The target is FliS, a flagellar secretion chaperone from Zetaproteobacteria, and the binder is an antibody Fv.

Target sequence: MTGYKAYQGNQVDGATPLGLVLLTYDALYKSLGRARLGVESKDMMLESEQTARALEALIELSTSLNMEEGGEVAVNLARLYIYMNERLVSDMCSGSVVAIDETMALTQTLRDAWKGLDDRQRKPAMRSQASMGGMQTATAAYGY

Starting design: VH: QVQLQQSGTELKKPGASVKISCKATGYTLTLYPTEWIKQRPGHGLEWIGEILILFGAINYNENFKGKATFTANTSSNTVYMQLSSLTSEDSAVYYCARTENGYTIQYWGQGTLVTVSA VL: DIVMTQSQKFMSTSVGDRVSVTCKASQNIGNKFAWYQEKPGQSPKTLIYSTSNRQSGVPDRFTGSASGTDFTLTITNVQSEDLAEYFCQQSYDLPATFGGGTKLEIK

The predicted pose of the binder on its target:
Amino acid sequence: MTGYKAYQGNQVDGATPLGLVLLTYDALYKSLGRARLGVESKDMMLESEQTARALEALIELSTSLNMEEGGEVAVNLARLYIYMNERLVSDMCSGSVVAIDETMALTQTLRDAWKGLDDRQRKPAMRSQASMGGMQTATAAYGY
Amino acid sequence: QVQLQQSGTELKKPGASVKISCKATGYTLTLYPTEWIKQRPGHGLEWIGEILILFGAINYNENFKGKATFTANTSSNTVYMQLSSLTSEDSAVYYCARTENGYTIQYWGQGTLVTVSA
Amino acid sequence: DIVMTQSQKFMSTSVGDRVSVTCKASQNIGNKFAWYQEKPGQSPKTLIYSTSNRQSGVPDRFTGSASGTDFTLTITNVQSEDLAEYFCQQSYDLPATFGGGTKLEIK
Repeated sequence: MTGYKAYQGNQVDGATPLGLVLLTYDALYKSLGRARLGVESKDMMLESEQTARALEALIELSTSLNMEEGGEVAVNLARLYIYMNERLVSDMCSGSVVAIDETMALTQTLRDAWKGLDDRQRKPAMRSQASMGGMQTATAAYGY
Repeated sequence: QVQLQQSGTELKKPGASVKISCKATGYTLTLYPTEWIKQRPGHGLEWIGEILILFGAINYNENFKGKATFTANTSSNTVYMQLSSLTSEDSAVYYCARTENGYTIQYWGQGTLVTVSA
Repeated sequence: DIVMTQSQKFMSTSVGDRVSVTCKASQNIGNKFAWYQEKPGQSPKTLIYSTSNRQSGVPDRFTGSASGTDFTLTITNVQSEDLAEYFCQQSYDLPATFGGGTKLEIK
């Protein structure tokens, strides 16, 4: 997390539970981008190191899931993280960026989905009972 | 290519219900909000609500609470809107649409005409 | 609810002209704003998102801009296929709301 904050250049609202999840997605995305550079430059040390950091971020995201309270949201996220992990491991040091690019796209999509949900909670007029239920379920996936 | 294919024209009697389907191809519905929009001649466009399956998040416009209900079948990549207790005011074209980056509609379905008459 | 006002319901222009469609928000909405085009017999199509970004496949002659709560869609070198109704939308607060529309006629 310390290195992640240095990348952003500004203190983000990462102390909140959702903020920590978003910071982890950003760290995952950055590590994947650097691993991609390692593949393209044929730098196996860079690729290996940065892929390992990406896998650690996926493990953190997975192990932080509260499967009991997170319901279907936790299950959906767990499936996606397992898929991303398997893709990265399968293509590691293969000379291909296909798995990295797919995983980067999924990471960005997931980050955008969380961001959109969080933005819906900014104003009382936007918070319906159904929207509150969705936010409560989503934050419950990470024990909040 | 991203496409939203809606079910066909519906003719209904007052008091009945209707269920409109919206099938997505070229992307997975689970990861993106799907919007529903009503268009009546002379009344412009009205936002009915949205569903984001990933988080079980559903937001209805207050004017459509009790009227519209959203459901989904993820294995067929399809979302549904059911309209209940139909009246002539429900006669309209209904669109499903996908937002991107959380807020702006990027893709529209072809529309479903619902006509309510005795 | 945020009210989006398109004060002109009809506009008439000629091929080759420059025309501006306007929309006013009832409060500050940042860049959470879009323009849609609805041609006769077709579903709406996204032209501009986030105030000024053209959707893929939209010609350069369509541009979006804003000053405070006043939003403008500018069409330069108007073509006959630009015959359509143009709608604005805010996505800052729920419920998302649309302008009443502006029908552009080409002489």

The site is mostly helical, running from E72 to L80 and, with a few loop residues, from L106 to A138. Numbering is sequential along each chain. Antibody residues carry VH or VL, and unlabelled residues belong to FliS. Every structure and binding effect here is computed, not measured.

## VH Y103T and VL D93V

Is VH Y103T/VL D93V a predicted improvement or regression from the starting design? A regression. VH Y103 in CDR-H3 hydrogen bonds to D119 and lies against it and R120, while VL D93 in CDR-L3 touches K123 and M126. The mutant cannot be placed reliably. Lost aromatic reach or lost negative charge could be responsible.

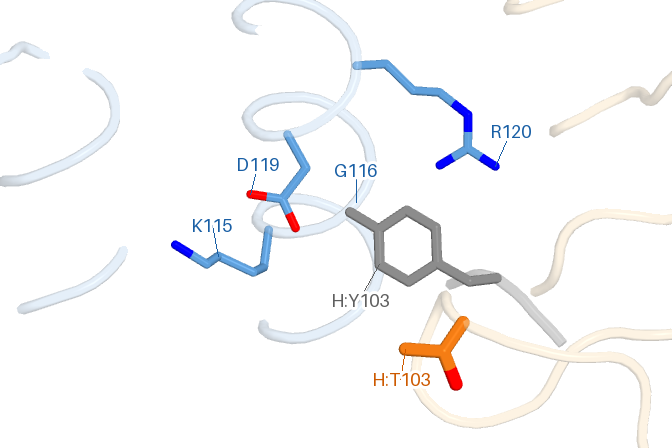
VH Y103T near FliS D119 and R120, with the old side chain gray, the new one orange and target residues blue. Only one of the repeated predictions is pictured each time, with dashes for its possible hydrogen bonds; only those that persist from model to model count as bonds in the text.

## VH A57L and N59Q

Is predicted binding preserved, improved or reduced after VH A57L/N59Q? Greatly reduced. In CDR-H2, VH A57 grazes L117 and G134, and VH N59 hydrogen bonds to S131. Both replacements are larger and may crowd the loop, but no dependable pose emerges to show this.

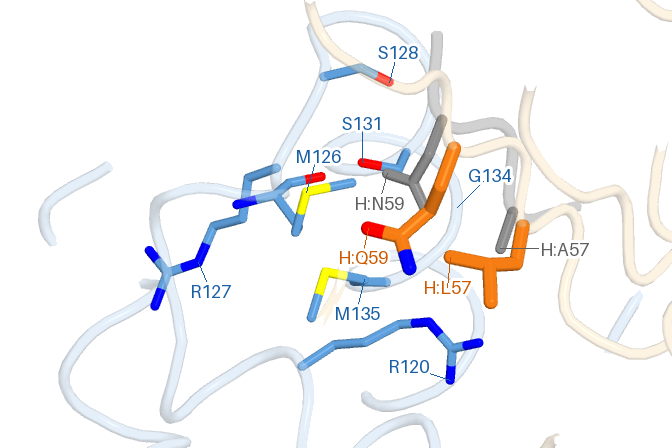
VH A57L/N59Q near FliS M126, S131, G134 and M135.

## VH F55Y

Does VH F55Y send predicted binding up, down or nowhere? Sharply down. VH F55 in CDR-H2 nestles among V73, A113, W114, L117 and A138. The mutant's placement is uncertain, but this nonpolar pocket probably has little tolerance for an added hydroxyl.

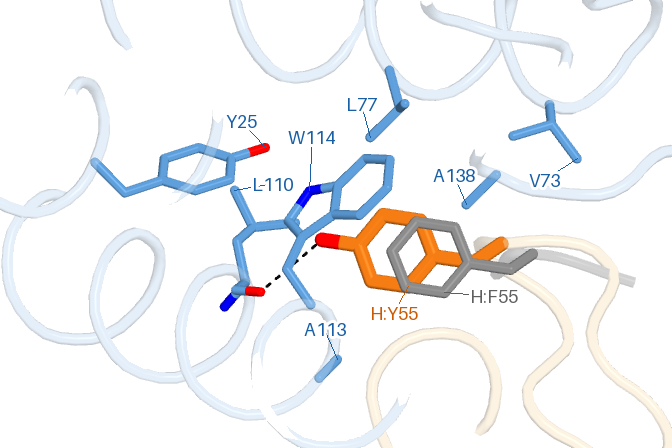
VH F55Y near FliS V73, A113, W114 and A138.

## VH P33F

What does VH P33F do to predicted binding? It strengthens it greatly. The CDR-H1 proline makes no lasting contact, whereas phenylalanine reaches G116 and R120. VH E35 gains a salt bridge to R120, and the backbones of VH G56 and VL S91 gain hydrogen bonds to G134 and K123. Hydrogen bonds to S131 disappear, as does the VL L94 contact with R120. The ring plausibly fills a gap and steadies the arginine beside its acidic partners. This mutant becomes the working design.

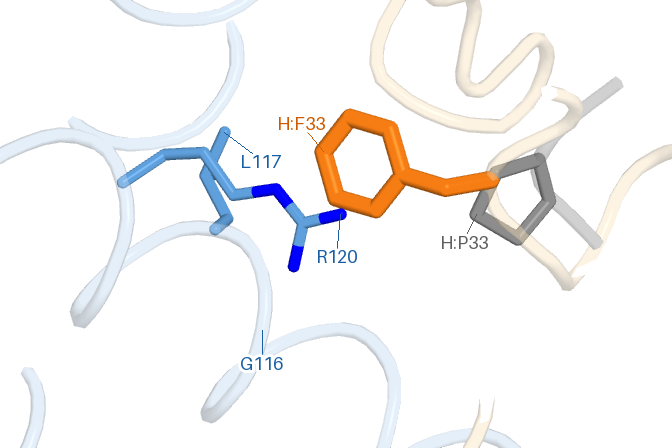
VH P33F beside FliS G116, L117 and R120.

## VH A57T and VL L94I

Would VH A57T/VL L94I be expected to outcompete the working design? No, it would plausibly lose. Threonine keeps alanine's contact with M135 and adds L117, but isoleucine in CDR-L3 holds only M126, where leucine also reaches K123. The VH G56 hydrogen bond to G134 goes too. Both new side chains branch close to the backbone, which may fit poorly at either position.

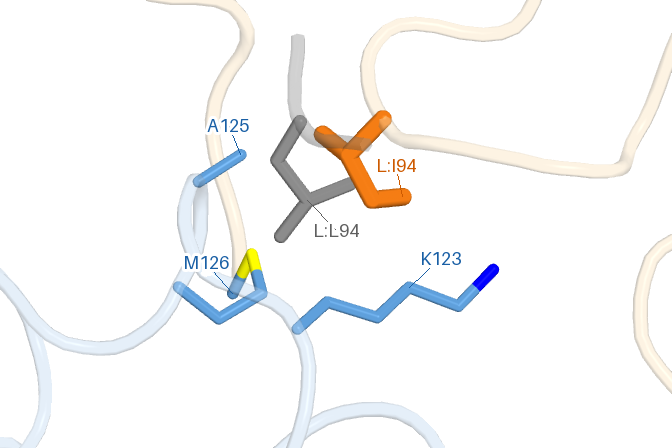
VL L94I near FliS K123, A125 and M126.

## VH E35L and L54Y

Is VH E35L/L54Y an improvement or a regression in predicted binding? A large regression. VH L54 in CDR-H2 only brushes the target, while tyrosine rests on N76 and L77 and hydrogen bonds to the N76 backbone. However, leucine at VH 35 cannot form the R120 salt bridge, CDR-L3 loses hydrogen bonds to K123 and A125, and VH E100 comes near the like-charged D112. These costs appear to outweigh the new contacts.

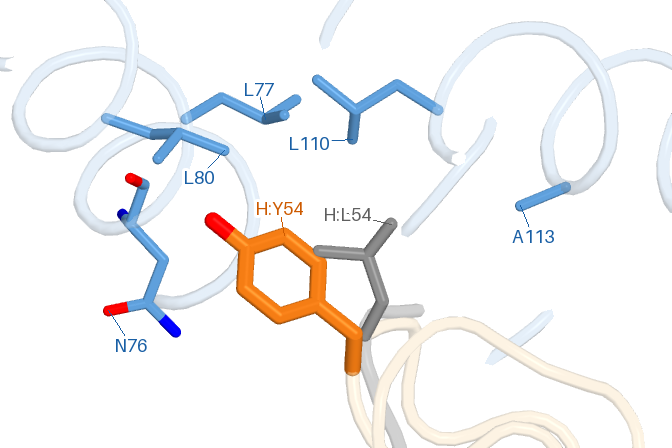
VH L54Y near FliS N76, L77, L80, L110 and A113.

## VH F55Y with VH F33 in place

Is predicted binding preserved, improved or reduced when VH F55Y is made in the current working design? Greatly reduced. Tyrosine stays in the pocket, trades V73 for L77 and hydrogen bonds to the L110 backbone. The pose shifts, breaking the VH G56 bond to G134 and the VL S91 bond to K123. Accommodating the hydroxyl seems to cost more than its bond repays.

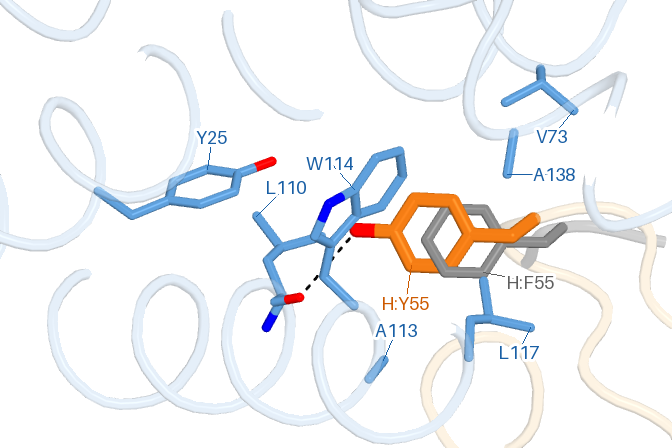
VH F55Y among FliS V73, L110, A113, W114, L117 and A138.

## VH F55Y and VL D93R

Up, down or flat: where does VH F55Y/VL D93R take predicted binding? Far down, with no trustworthy pose. Besides altering the pocket residue, the mutant replaces VL D93, which now touches P124 and A125 and hydrogen bonds to the A125 backbone. Arginine may be repelled by nearby K123, but VH F55Y alone could account for the drop.

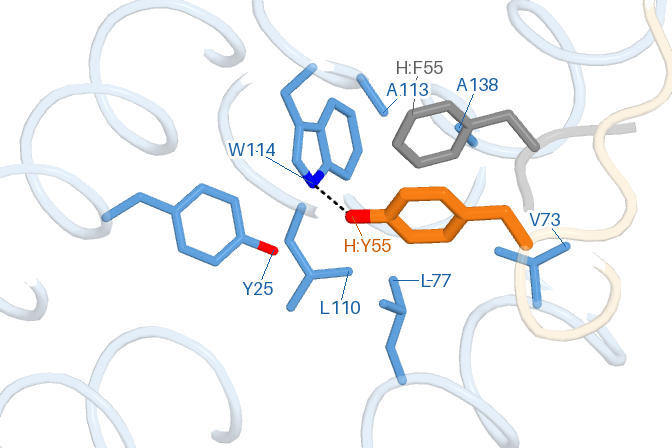
VH F55Y near FliS V73, L77, A113 and W114.

## VL D93E

What is VL D93E predicted to do to binding? It weakens it. Glutamate touches K123 but gives up aspartate's hold on P124 and A125. VL L94 also loses K123, and VH G56 its bond to G134. Since the charge is unchanged, length probably matters: the shorter acid seems better placed to meet the A125 backbone.

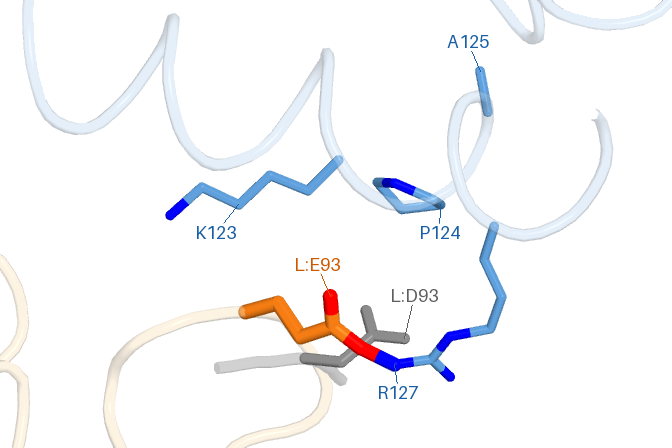
VL D93E beside FliS K123, P124 and A125.

## VH I53P and G56V

Would VH I53P/G56V be expected to beat the working design for FliS? Yes, plausibly. In CDR-H2, proline skims N76 where isoleucine makes no stable contact, and valine rests on E72 in place of glycine's bond to G134. Between them, VH L54 gains a backbone hydrogen bond to N76 and settles against L77, although VH F33 leaves G116. The pair may shape the loop to suit this helix, and both mutations are carried forward.

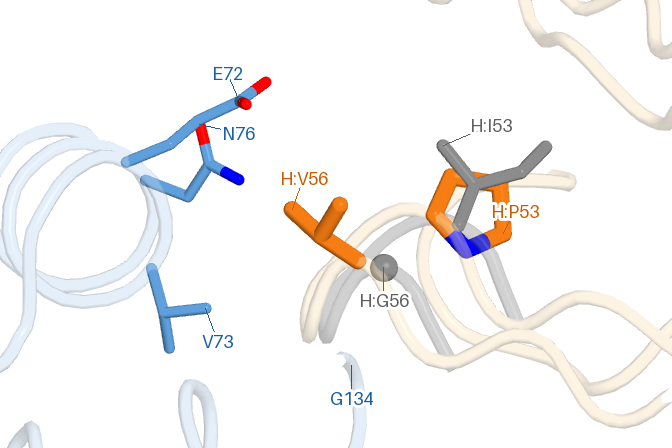
VH I53P/G56V near FliS E72, V73, N76 and G134.

## VH F33P and VL L94M

Does VH F33P/VL L94M count as a predicted improvement or regression? A large regression. Methionine keeps leucine's contact with M126 and adds R120, but restoring proline removes the ring from R120 and M135. The VH E35 salt bridge and VL S91 hydrogen bond vanish as well. This largely mirrors VH P33F, so the missing ring is the likelier cause.

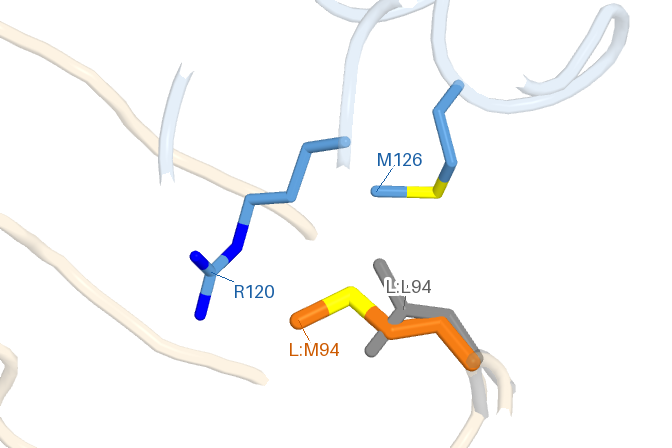
VL L94M near FliS R120 and M126, with the old binder laid onto the new pose.

## VH F33Y and N59E

Does VH F33Y/N59E preserve, improve or reduce predicted binding? It reduces it. Tyrosine retains R120 but not M135, and glutamate exchanges asparagine's contacts with M126 and M135 for a hydrogen bond to S131. VH E35 loses its salt bridge, and VH Y103 slips off R120 and K123. Either mutation may be disturbing the fit around the arginine.

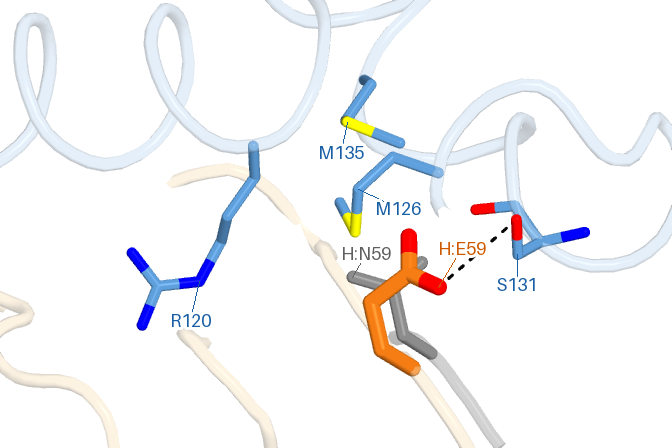
VH N59E near FliS R120, M126, S131 and M135.

## VH T30F and VL L94Y

Is predicted binding up, down or flat with VH T30F/VL L94Y? Up. In CDR-H1, phenylalanine reaches N76, which threonine does not engage. Tyrosine spans R120, K123 and M126, where leucine touches only M126. VL Y92 loses a backbone hydrogen bond to K123, but the broad rings probably compensate by covering more surface. Both join the working design, with their separate contributions unknown.

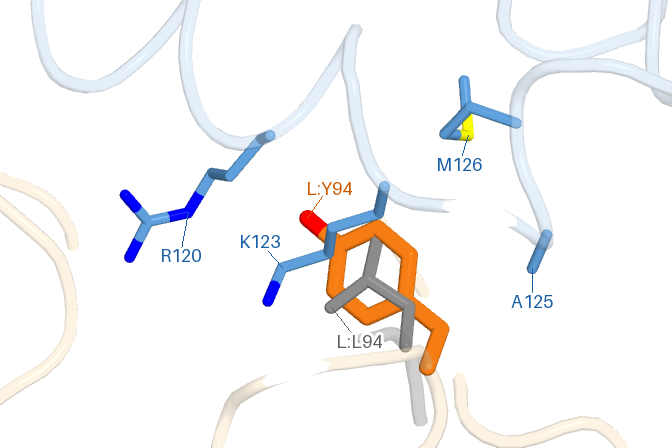
VL L94Y beside FliS R120, K123, A125 and M126.

## VH F33Q and L52F

What does VH F33Q/L52F do to modelled binding? It weakens it. Phenylalanine at VH 52 in CDR-H2 presses on A113, which leucine only grazes, but glutamine scarcely reaches R120. That arginine also loses its VH E35 salt bridge, its packing against VH E50 and its hydrogen bond to the VH G102 backbone. The loosened hold on R120 likely outweighs the gain.

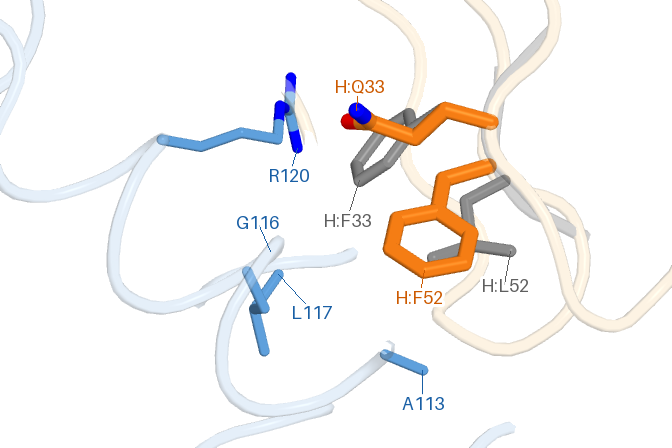
VH F33Q/L52F near FliS A113, G116, L117 and R120.

## What FliS wants from a binder

The best design carries VH T30F/P33F/I53P/G56V and VL L94Y. It has a confidently modelled interface and is predicted to bind far better than the starting design.

Final design: VH: QVQLQQSGTELKKPGASVKISCKATGYTLFLYFTEWIKQRPGHGLEWIGEILPLFVAINYNENFKGKATFTANTSSNTVYMQLSSLTSEDSAVYYCARTENGYTIQYWGQGTLVTVSA VL: DIVMTQSQKFMSTSVGDRVSVTCKASQNIGNKFAWYQEKPGQSPKTLIYSTSNRQSGVPDRFTGSASGTDFTLTITNVQSEDLAEYFCQQSYDYPATFGGGTKLEIK

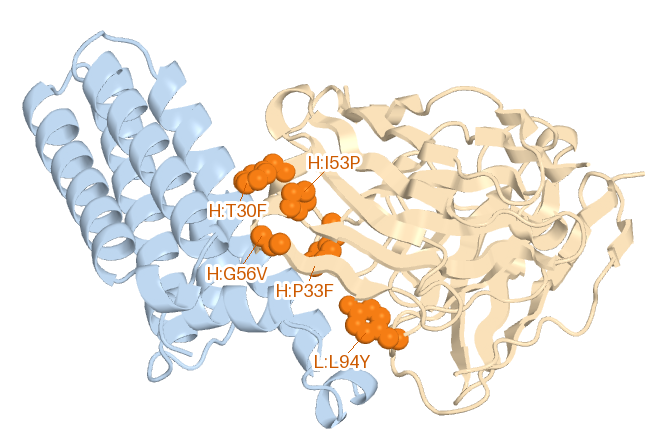
The final complex, with FliS pale blue, the binder pale orange and side chains that differ from the start shown as orange spheres.

The predictions favor surrounding R120 with rings and acids: VH F33 and VL Y94 pack against it, VH E35 and VH E50 form salt bridges, and the VH G102 backbone adds a hydrogen bond. They also favor a plain phenylalanine at VH 55, in the nonpolar pocket by W114, and a short acid at VL 93, by the A125 backbone.

The helix bearing E72, N76 and L77 appears to suit nonpolar residues at VH 30, 53, 54 and 56, though the supporting mutations come only in pairs. VH L31 and VH Y32 cover T109, and VH Y103 covers D119.

The clearest changes to avoid are a hydroxyl on the VH 55 ring and a longer acid at VL 93. Every mutant that replaces VH F33 or VH E35 also fares worse, even when it gains contacts elsewhere, so the predictions favor keeping the network around R120 intact.